Side-chain swaps in a minibinder against an Hpt domain

The target is an Hpt domain-containing protein from Hyphomicrobiales.

Target sequence: MSAVSQQHFVSHPEPVTSLVFDEDHFARQTFGDFGLQQEIIALFLAQVDDARKALAAPMTTTAWRFMTHTLKGSAGAVGALRLAELAAGWELAGSPKDADMRLAILQQFESETAAFAAAARLYRN

Starting binder sequence: SDDERRRRIRRLRERLEAIDLEESVDRVAPRLARFIASIELDDPLKSLLQRSLSVARNSDDEEVKQEILRKLKDLLFRIVEAKEKQERR

Structure prediction before any mutation:
């Protein structure tokens, strides 16, 4: 329990520190092409939905590493830096040990996915 | 080296045009995978595209497979077109 910004306060959830959507990065990776941007966002959100569905059930260690590593890379590619940070932490921590932990991860994932989708709303159909 | 890059991009477009979606998924998918690997594009973006291709290969629905492949090929043309526009600047 060390290191929690060392002043304790009543609520202690650790926030994700990265940008929800690094739009400048995304523009560079997509050459500023709006049509390409729309297609890439659609692909990413479909992969996010696949990950969400996978989180609904227990996963093997191998499936967990593949899913979290893939999600980290995909999120980084589109500038979804908070989602990339989450996936990186999940990859390091290993698969959830029980259903309660898995549900907590799923709730956090759904919350951050919604935040990204809102931030990227201009590129959604 | 600008001329070399323009020729490379032109050859990319020609290679992509040659990939015939009327062929079976087993023949088309490896050609698209190789094409994606050959593009000068950020590696995480290449992985995103390869994942879409994997989804198509694992689908049980032939119409879903063809739709994903068609959309992927169209997306790859858009990438090539964006790179061509970048070269004209």
């Amino acid at each position: 329990m060390s290191a929690v910004s060392q002043q304790h306060f009543v609520s202690h959830p650790e926030p994700v520190t990265s940008l929800v959507f690094d739009e400048d990065h995304f523009a560079r990776q997509t050459f500023g092409d709006f049509g390409l941007q729309q297609e890439i966002i659609a692909l990413f959100l479909a992969q996010v939905d696949d990950a969400r569905k996978a989180l609904a059930a227990p996963m093997t260690t191998t499936a967990w590493r593949f899913m979290t590593h893939t999600l980290k890379g995909s999120a980084g590619a589109v500038g979804a830096l908070r989602l990339a940070e989450l996936a990186a932490g999940w990859e390091l921590a290993g698969s959830p040990k029980d259903a309660d932990m898995r549900l907590a991860i799923l709730q956090q994932f759904e919350s951050e996915t919604a935040a990204f989708a809102a931030a990227a709303r201009l590129y959604r159909n | 080296s600008d001329d070399e890059r323009r020729r490379r991009i032109r050859r990319l477009r020609e290679r992509l045009e040659a990939i015939d979606l009327e062929e079976s998924v087993d023949r088309v998918a490896p050609r698209l995978a190789r094409f994606i690997a050959s593009i000068e594009l950020d590696d995480p973006l290449k992985s995103l595209l390869q994942r879409s291709l994997s989804v198509a290969r694992n689908s049980d629905d032939e119409e879903v497979k063809q739709e994903i492949l068609r959309k992927l090929k169209d997306l790859l043309f858009r990438i090539v077109e964006a790179k061509e526009k970048q070269e004209r600047r």

Every structure and binding outcome described here was computed, and none was measured.

Variant 1. L48F in the binder's helix 3, with K83M and K85R in helix 4, left computed binding about level with the starting design. Phe48 kept leucine's contacts with the target's Ile40, Leu43 and Phe44 and reached Ser74, Ala77 and Val78, but lost Gln47. Met83 gave up the target's Phe31, Arg85 formed a salt bridge with its Asp33, and the binder shifted position. Gains and losses may have cancelled. The starting design remained the parent sequence, on which the next variant was built.

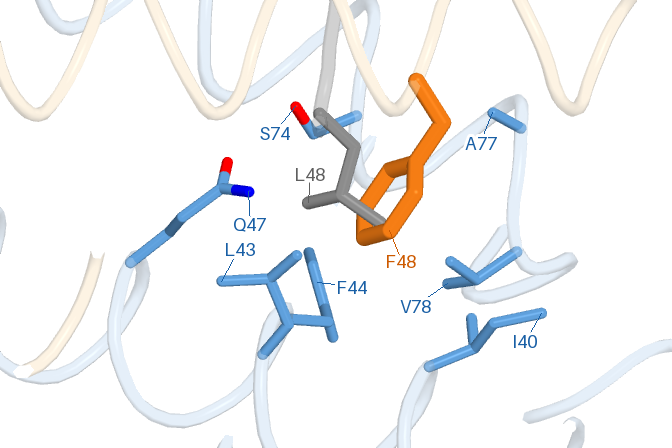
L48F beside target Ile40, Leu43, Phe44, Gln47, Ser74, Ala77 and Val78, with the old side chain gray, the new one orange and target residues blue. These views use one predicted model apiece and draw its polar contacts as dashes; the description keeps to bonds found in a majority of the models.

Variant 2. A82L, in helix 4, was predicted to boost binding. Alanine had touched the target's Phe31, whereas leucine lay against its Asp33 and Leu36. The longer nonpolar side chain plausibly covered more of Leu36, although the whole binder also moved, bringing its Arg51 against target Gly73 and its Ser52 against target Leu43. This variant became the parent sequence.

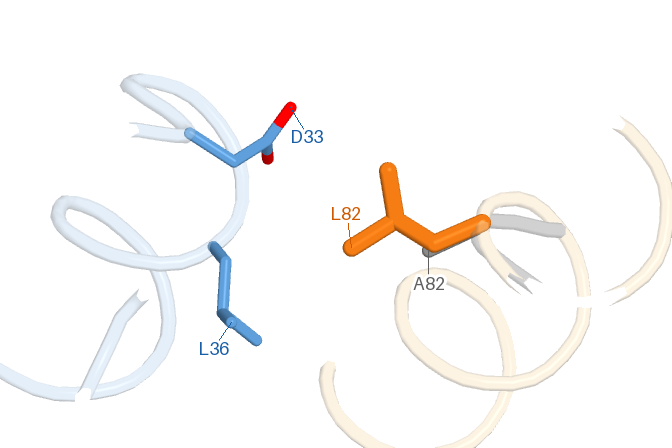
A82L near target Asp33 and Leu36, with the old binder laid onto the new pose.

Variant 3. With L49A and S52A in helix 3 and L75Y in helix 4, the modelled interaction got stronger. Tyr75 retained leucine's contacts with the target's Leu36, Glu39 and Ile40 and extended to Leu43. Ala52 stayed against Leu43 without serine's hydrogen bond to target Gln47, and shortening Leu49 removed only a glancing contact. A broad ring over this largely nonpolar patch was an attractive explanation, but no swap was isolated. All three were carried forward.

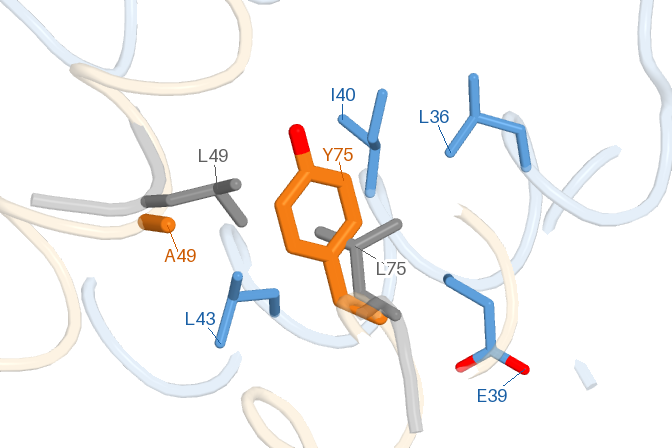
L75Y and L49A with target Leu36, Glu39, Ile40 and Leu43.

Variant 4. Y75I ranked far worse than the parent sequence. Isoleucine still met the target's Glu39, Ile40 and Leu43 but no longer reached Leu36. Farther away, binder Val64 and Ile68 lost their contacts with target Lys53 and Ala46. Being hydrophobic was apparently not enough here: a short, branched side chain seemed unable to span the patch and seat helix 4 as the ring had. Tyr75 stayed.

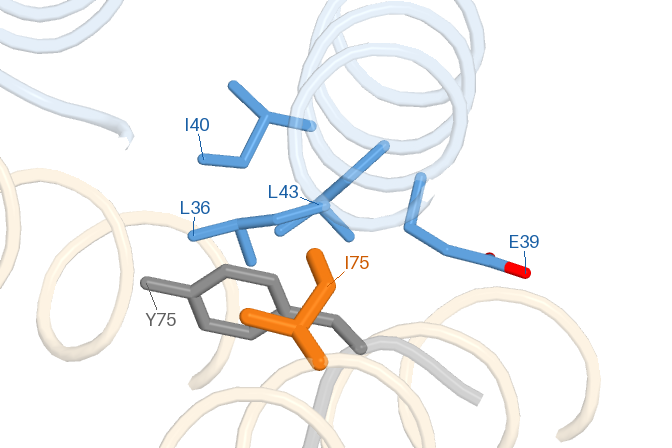
Y75I with target Leu36, Glu39, Ile40 and Leu43.

Variant 5. Computed binding went down with R51A, in helix 3. Arginine had stretched across the target's Thr70, Gly73 and Ser74, while alanine merely grazed Gln47, Thr70 and Ser74. Binder Val55 also lost touch with Gln47. Small target residues leave room for a long side chain to lie over them, and a methyl group probably left that surface uncovered. Arg51 was retained.

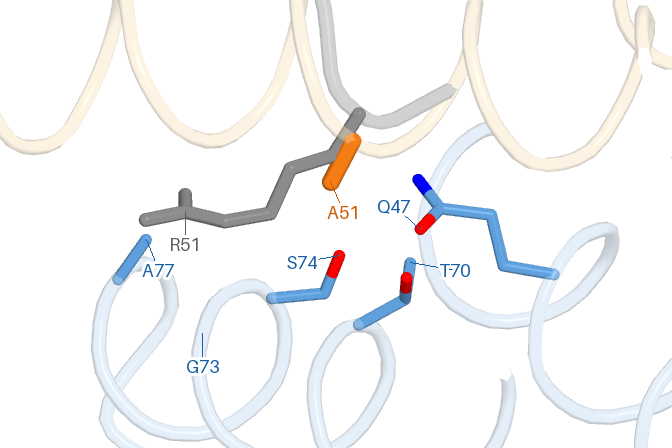
R51A with target Gln47, Thr70, Gly73, Ser74 and Ala77.

Variant 6. V55R, one turn along helix 3, was expected to hurt binding severely. Valine had rested against the target's Gln47 and Asp50. With arginine, the binder could not be placed reliably, so no new contacts could be read. A long, charged side chain may have been too much for a spot that suited a compact one. The swap was dropped.

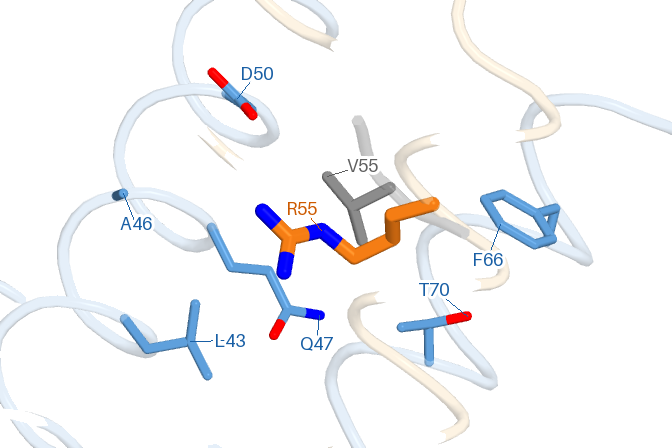
V55R with target Leu43, Ala46, Gln47, Asp50, Phe66 and Thr70.

Variant 7. N58D, near the end of helix 3, was predicted to diminish binding. Both asparagine and aspartate lay against the target's Phe66, and binder Val55 even gained a contact with target Thr70, so the contacts did not explain the decline. One possibility was the cost of partly shielding a new charge from water. The parent sequence kept Asn58.

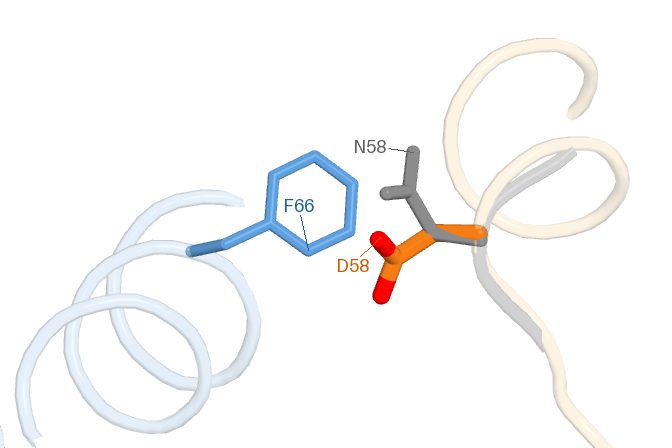
N58D beside target Phe66.

Variant 8. L48Q and R51Q in helix 3, together with R78M in helix 4, ranked far worse, and no dependable binding arrangement emerged. In the parent sequence, Leu48 had touched the target's Ile40 and Ser74, Arg51 had covered its Thr70, Gly73 and Ser74, and Arg78 had paired with its Asp33. The swaps made a nonpolar contact polar, shortened a long side chain and removed a salt-bridging charge. Their separate costs were unknown, and none was kept.

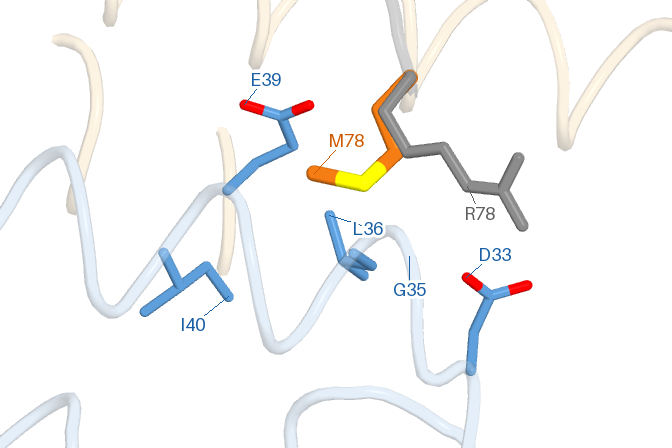
R78M near target Asp33, Gly35, Leu36, Glu39 and Ile40, with the variant laid onto the earlier design's pose.

Variant 9. P44E, at the start of helix 3, made computed binding go up. Proline had simply rested against the target's Gln29, whereas glutamate formed a hydrogen bond with it. Binder Val55 also picked up target Thr70. A carboxylate is a natural partner for a glutamine amide, which probably accounted for some of the gain. Glu44 joined the parent sequence.

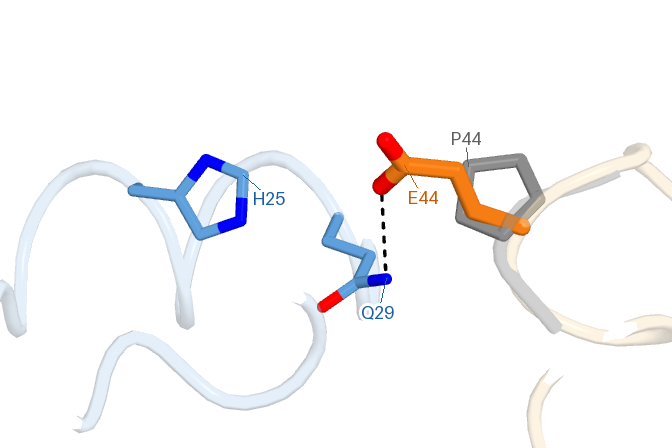
P44E with target His25 and Gln29.

Variant 10. The modelled interaction got weaker with A52N in helix 3 plus Q66E and R78K in helix 4. Asn52 remained against the target's Leu43, now presenting a polar amide to a nonpolar surface. Binder position 66 had no lasting target contact in either form, and Lys78 preserved the salt bridge to target Asp33. Binder Arg51 and Ile79 lost target Ser74 and Leu36, respectively. This variant alone could not assign the blame, and it was set aside.

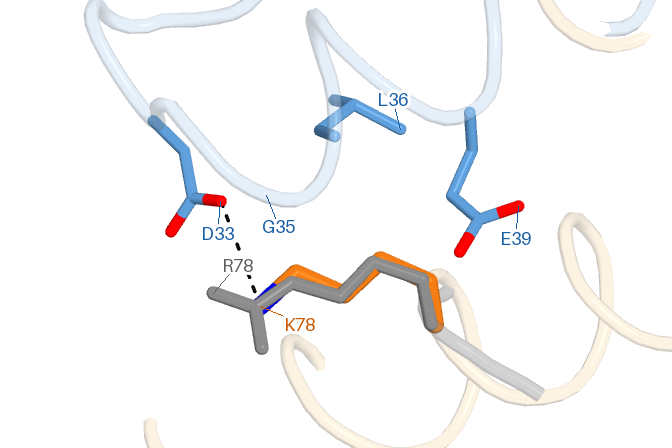
R78K with target Asp33, Gly35, Leu36 and Glu39.

Variant 11. D60P, in the loop before helix 4, combined with I68Q and R78K, was expected to hurt binding. Position 60 stayed clear of the target, and Lys78 again paired with target Asp33. In helix 4, Gln68 traded isoleucine's nonpolar contact with target Ala46 for a hydrogen bond to its backbone, while binder Leu72 and Ile79 lost target Leu43 and Leu36. The hydrogen bond may have been a poor exchange, or proline may have strained the loop. The parent sequence was unchanged.

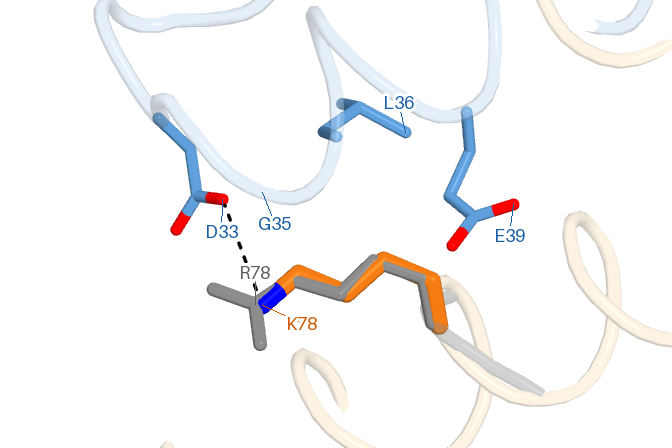
R78K and the target's Asp33, Gly35, Leu36 and Glu39.

Variant 12. A52N on its own ranked worse. Asparagine touched the target's Leu43, as alanine had, but binder Arg51 again lost target Ser74 and binder Ile79 lost target Leu36. A larger, polar side chain probably fitted poorly against the leucine and disturbed the adjacent Arg51. This swap could therefore have been enough to explain variant 10, and Ala52 stayed.

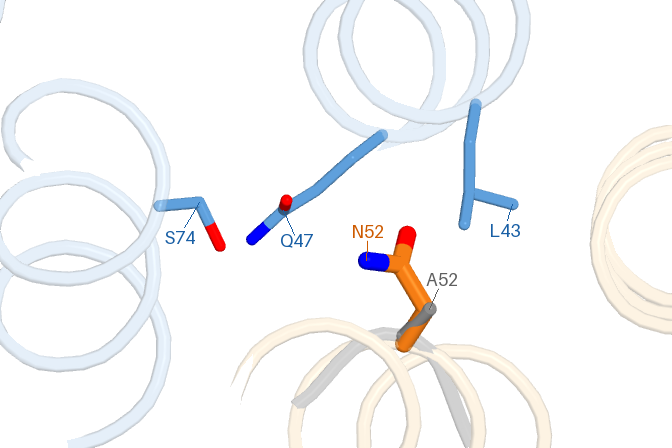
A52N with target Leu43, Gln47 and Ser74.

Variant 13. R78K alone made little difference to computed binding. Lysine reproduced arginine's salt bridge with the target's Asp33 and its contacts with Gly35, Leu36 and Glu39, although binder Ile79 slipped off Leu36. Either long, positive side chain seemed to serve, which pointed to the other swaps as the likelier trouble in variants 10 and 11. The parent sequence kept arginine.

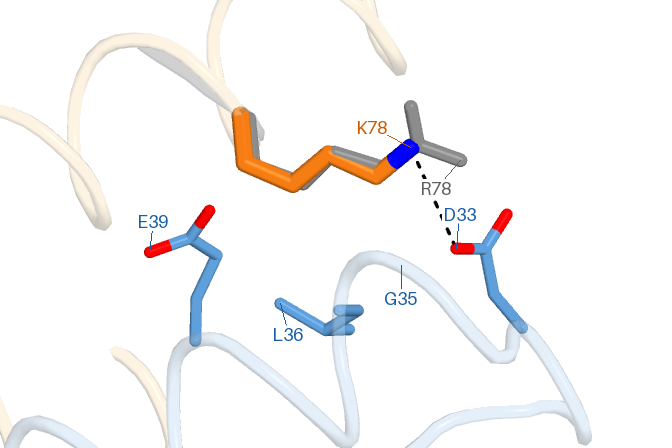
R78K alongside target Asp33, Gly35, Leu36 and Glu39.

Variant 14. V55R, now made in the parent sequence carrying Glu44, was predicted to diminish binding sharply. This time the contacts could be read: arginine touched the target's Gln47 and formed a salt bridge with Asp50, but lacked valine's contact with Thr70. Binder Arg51 also lost target Ser74. Together with variant 6, this suggested that a compact fit mattered more here than a charge pair. Val55 remained.

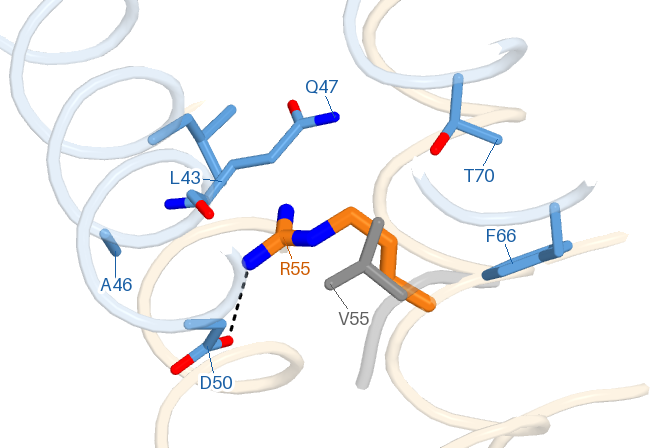
V55R among target Leu43, Ala46, Gln47, Asp50, Phe66 and Thr70.

Variant 15. S54D, in helix 3, ranked about the same as the parent sequence and was not adopted. Aspartate lay against the target's Phe66 just as serine had, with no contact changes elsewhere. Position 54 thus tolerated a charge that had been unfavorable at position 58, beside the same ring. The contacts did not reveal why.

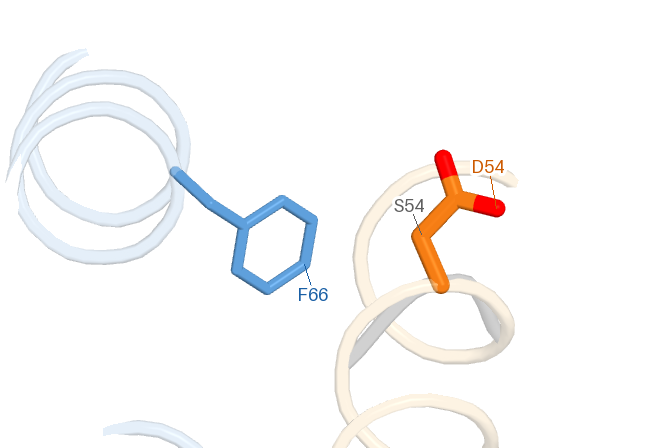
S54D beside target Phe66.

Variant 16. Computed binding went down when the loop swap D42G accompanied R51A and S54D. Position 42 had no persistent target contact before or after, and Asp54 stayed against target Phe66. Ala51 lost arginine's cover over target Thr70, Gly73 and Ser74, including hydrogen bonds to Ser74 and the Gly73 backbone. Since R51A alone had been unfavorable and S54D alone neutral, losing the arginine was the likeliest cause. None of these swaps was kept.

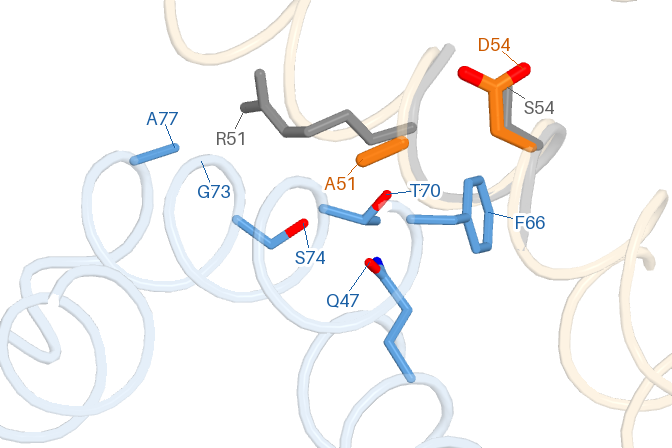
R51A and S54D with target Gln47, Phe66, Thr70, Gly73, Ser74 and Ala77.

Variant 17. With L45Y and L48D in helix 3 and I79F in helix 4, the modelled interaction got much weaker, and the binder's placement became uncertain. In the parent sequence, Leu45 had met the target's Phe31, Leu48 its Ile40 and Leu43, and Ile79 its Leu36. Burying aspartate among nonpolar residues would be costly, but the new rings could also have crowded the interface. The variant was discarded.

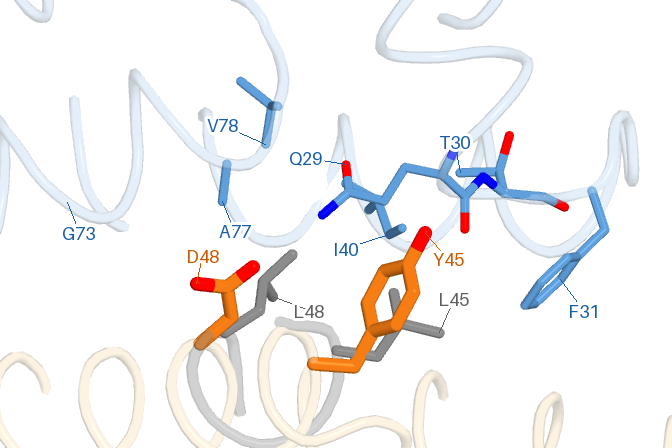
L48D and L45Y near target Gln29, Thr30, Phe31, Ile40, Gly73, Ala77 and Val78, with the variant laid onto the earlier design's pose.

Variant 18. I68S, Y75V and R78I, all in helix 4, ranked far worse and gave no trustworthy model of the complex. They removed the side chains that had touched the target's Ala46, spanned its patch from Leu36 to Leu43, and paired with its Asp33. Valine at position 75 echoed the short, branched isoleucine of variant 4, though any of the swaps could have contributed. The parent sequence stood.

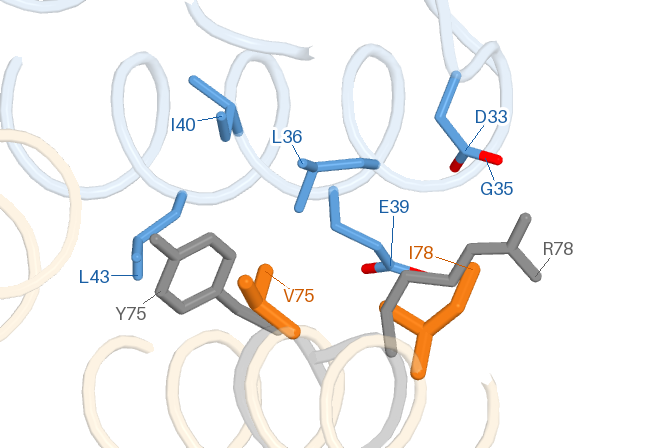
R78I and Y75V near target Asp33, Gly35, Leu36, Glu39, Ile40 and Leu43, with the variant laid onto the earlier design's pose.

The best design overall was variant 9, carrying P44E, L49A, S52A, L75Y and A82L. It ranked far better than the starting design, and its interface was predicted with confidence.

Final binder sequence: SDDERRRRIRRLRERLEAIDLEESVDRVAPRLARFIASIELDDELKSLAQRALSVARNSDDEEVKQEILRKLKDYLFRIVELKEKQERR

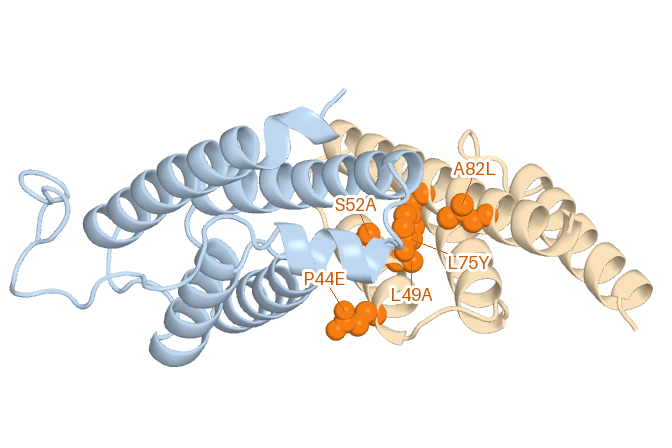
The whole final complex, with the target pale blue, the binder pale orange and side chains that differ from the start shown as orange spheres.

For this target, the predictions favored nonpolar cover over Leu36, Ile40 and Leu43. On the binder, that meant a broad tyrosine at position 75, leucine at 82 and a small alanine at 52, supported by Leu48, Ile68, Leu72 and Ile79, with Leu45 against target Phe31. Evidence for those supporting residues came only from contacts and combined swaps.

Around that core, the predictions favored Glu44 hydrogen bonding to target Gln29, Arg51 reaching across target Thr70, Gly73 and Ser74, and arginine or lysine at position 78 facing target Asp33. Position 55 did best with its compact valine and position 58 with its neutral asparagine, while 54 accepted serine or aspartate.

The predictions argued against a short, branched residue at 75, alanine at 51, asparagine at 52, arginine at 55 and aspartate at 58, and less directly against polar residues at 48 and 68. A new salt bridge or hydrogen bond did not guarantee stronger computed binding when it replaced a close nonpolar contact.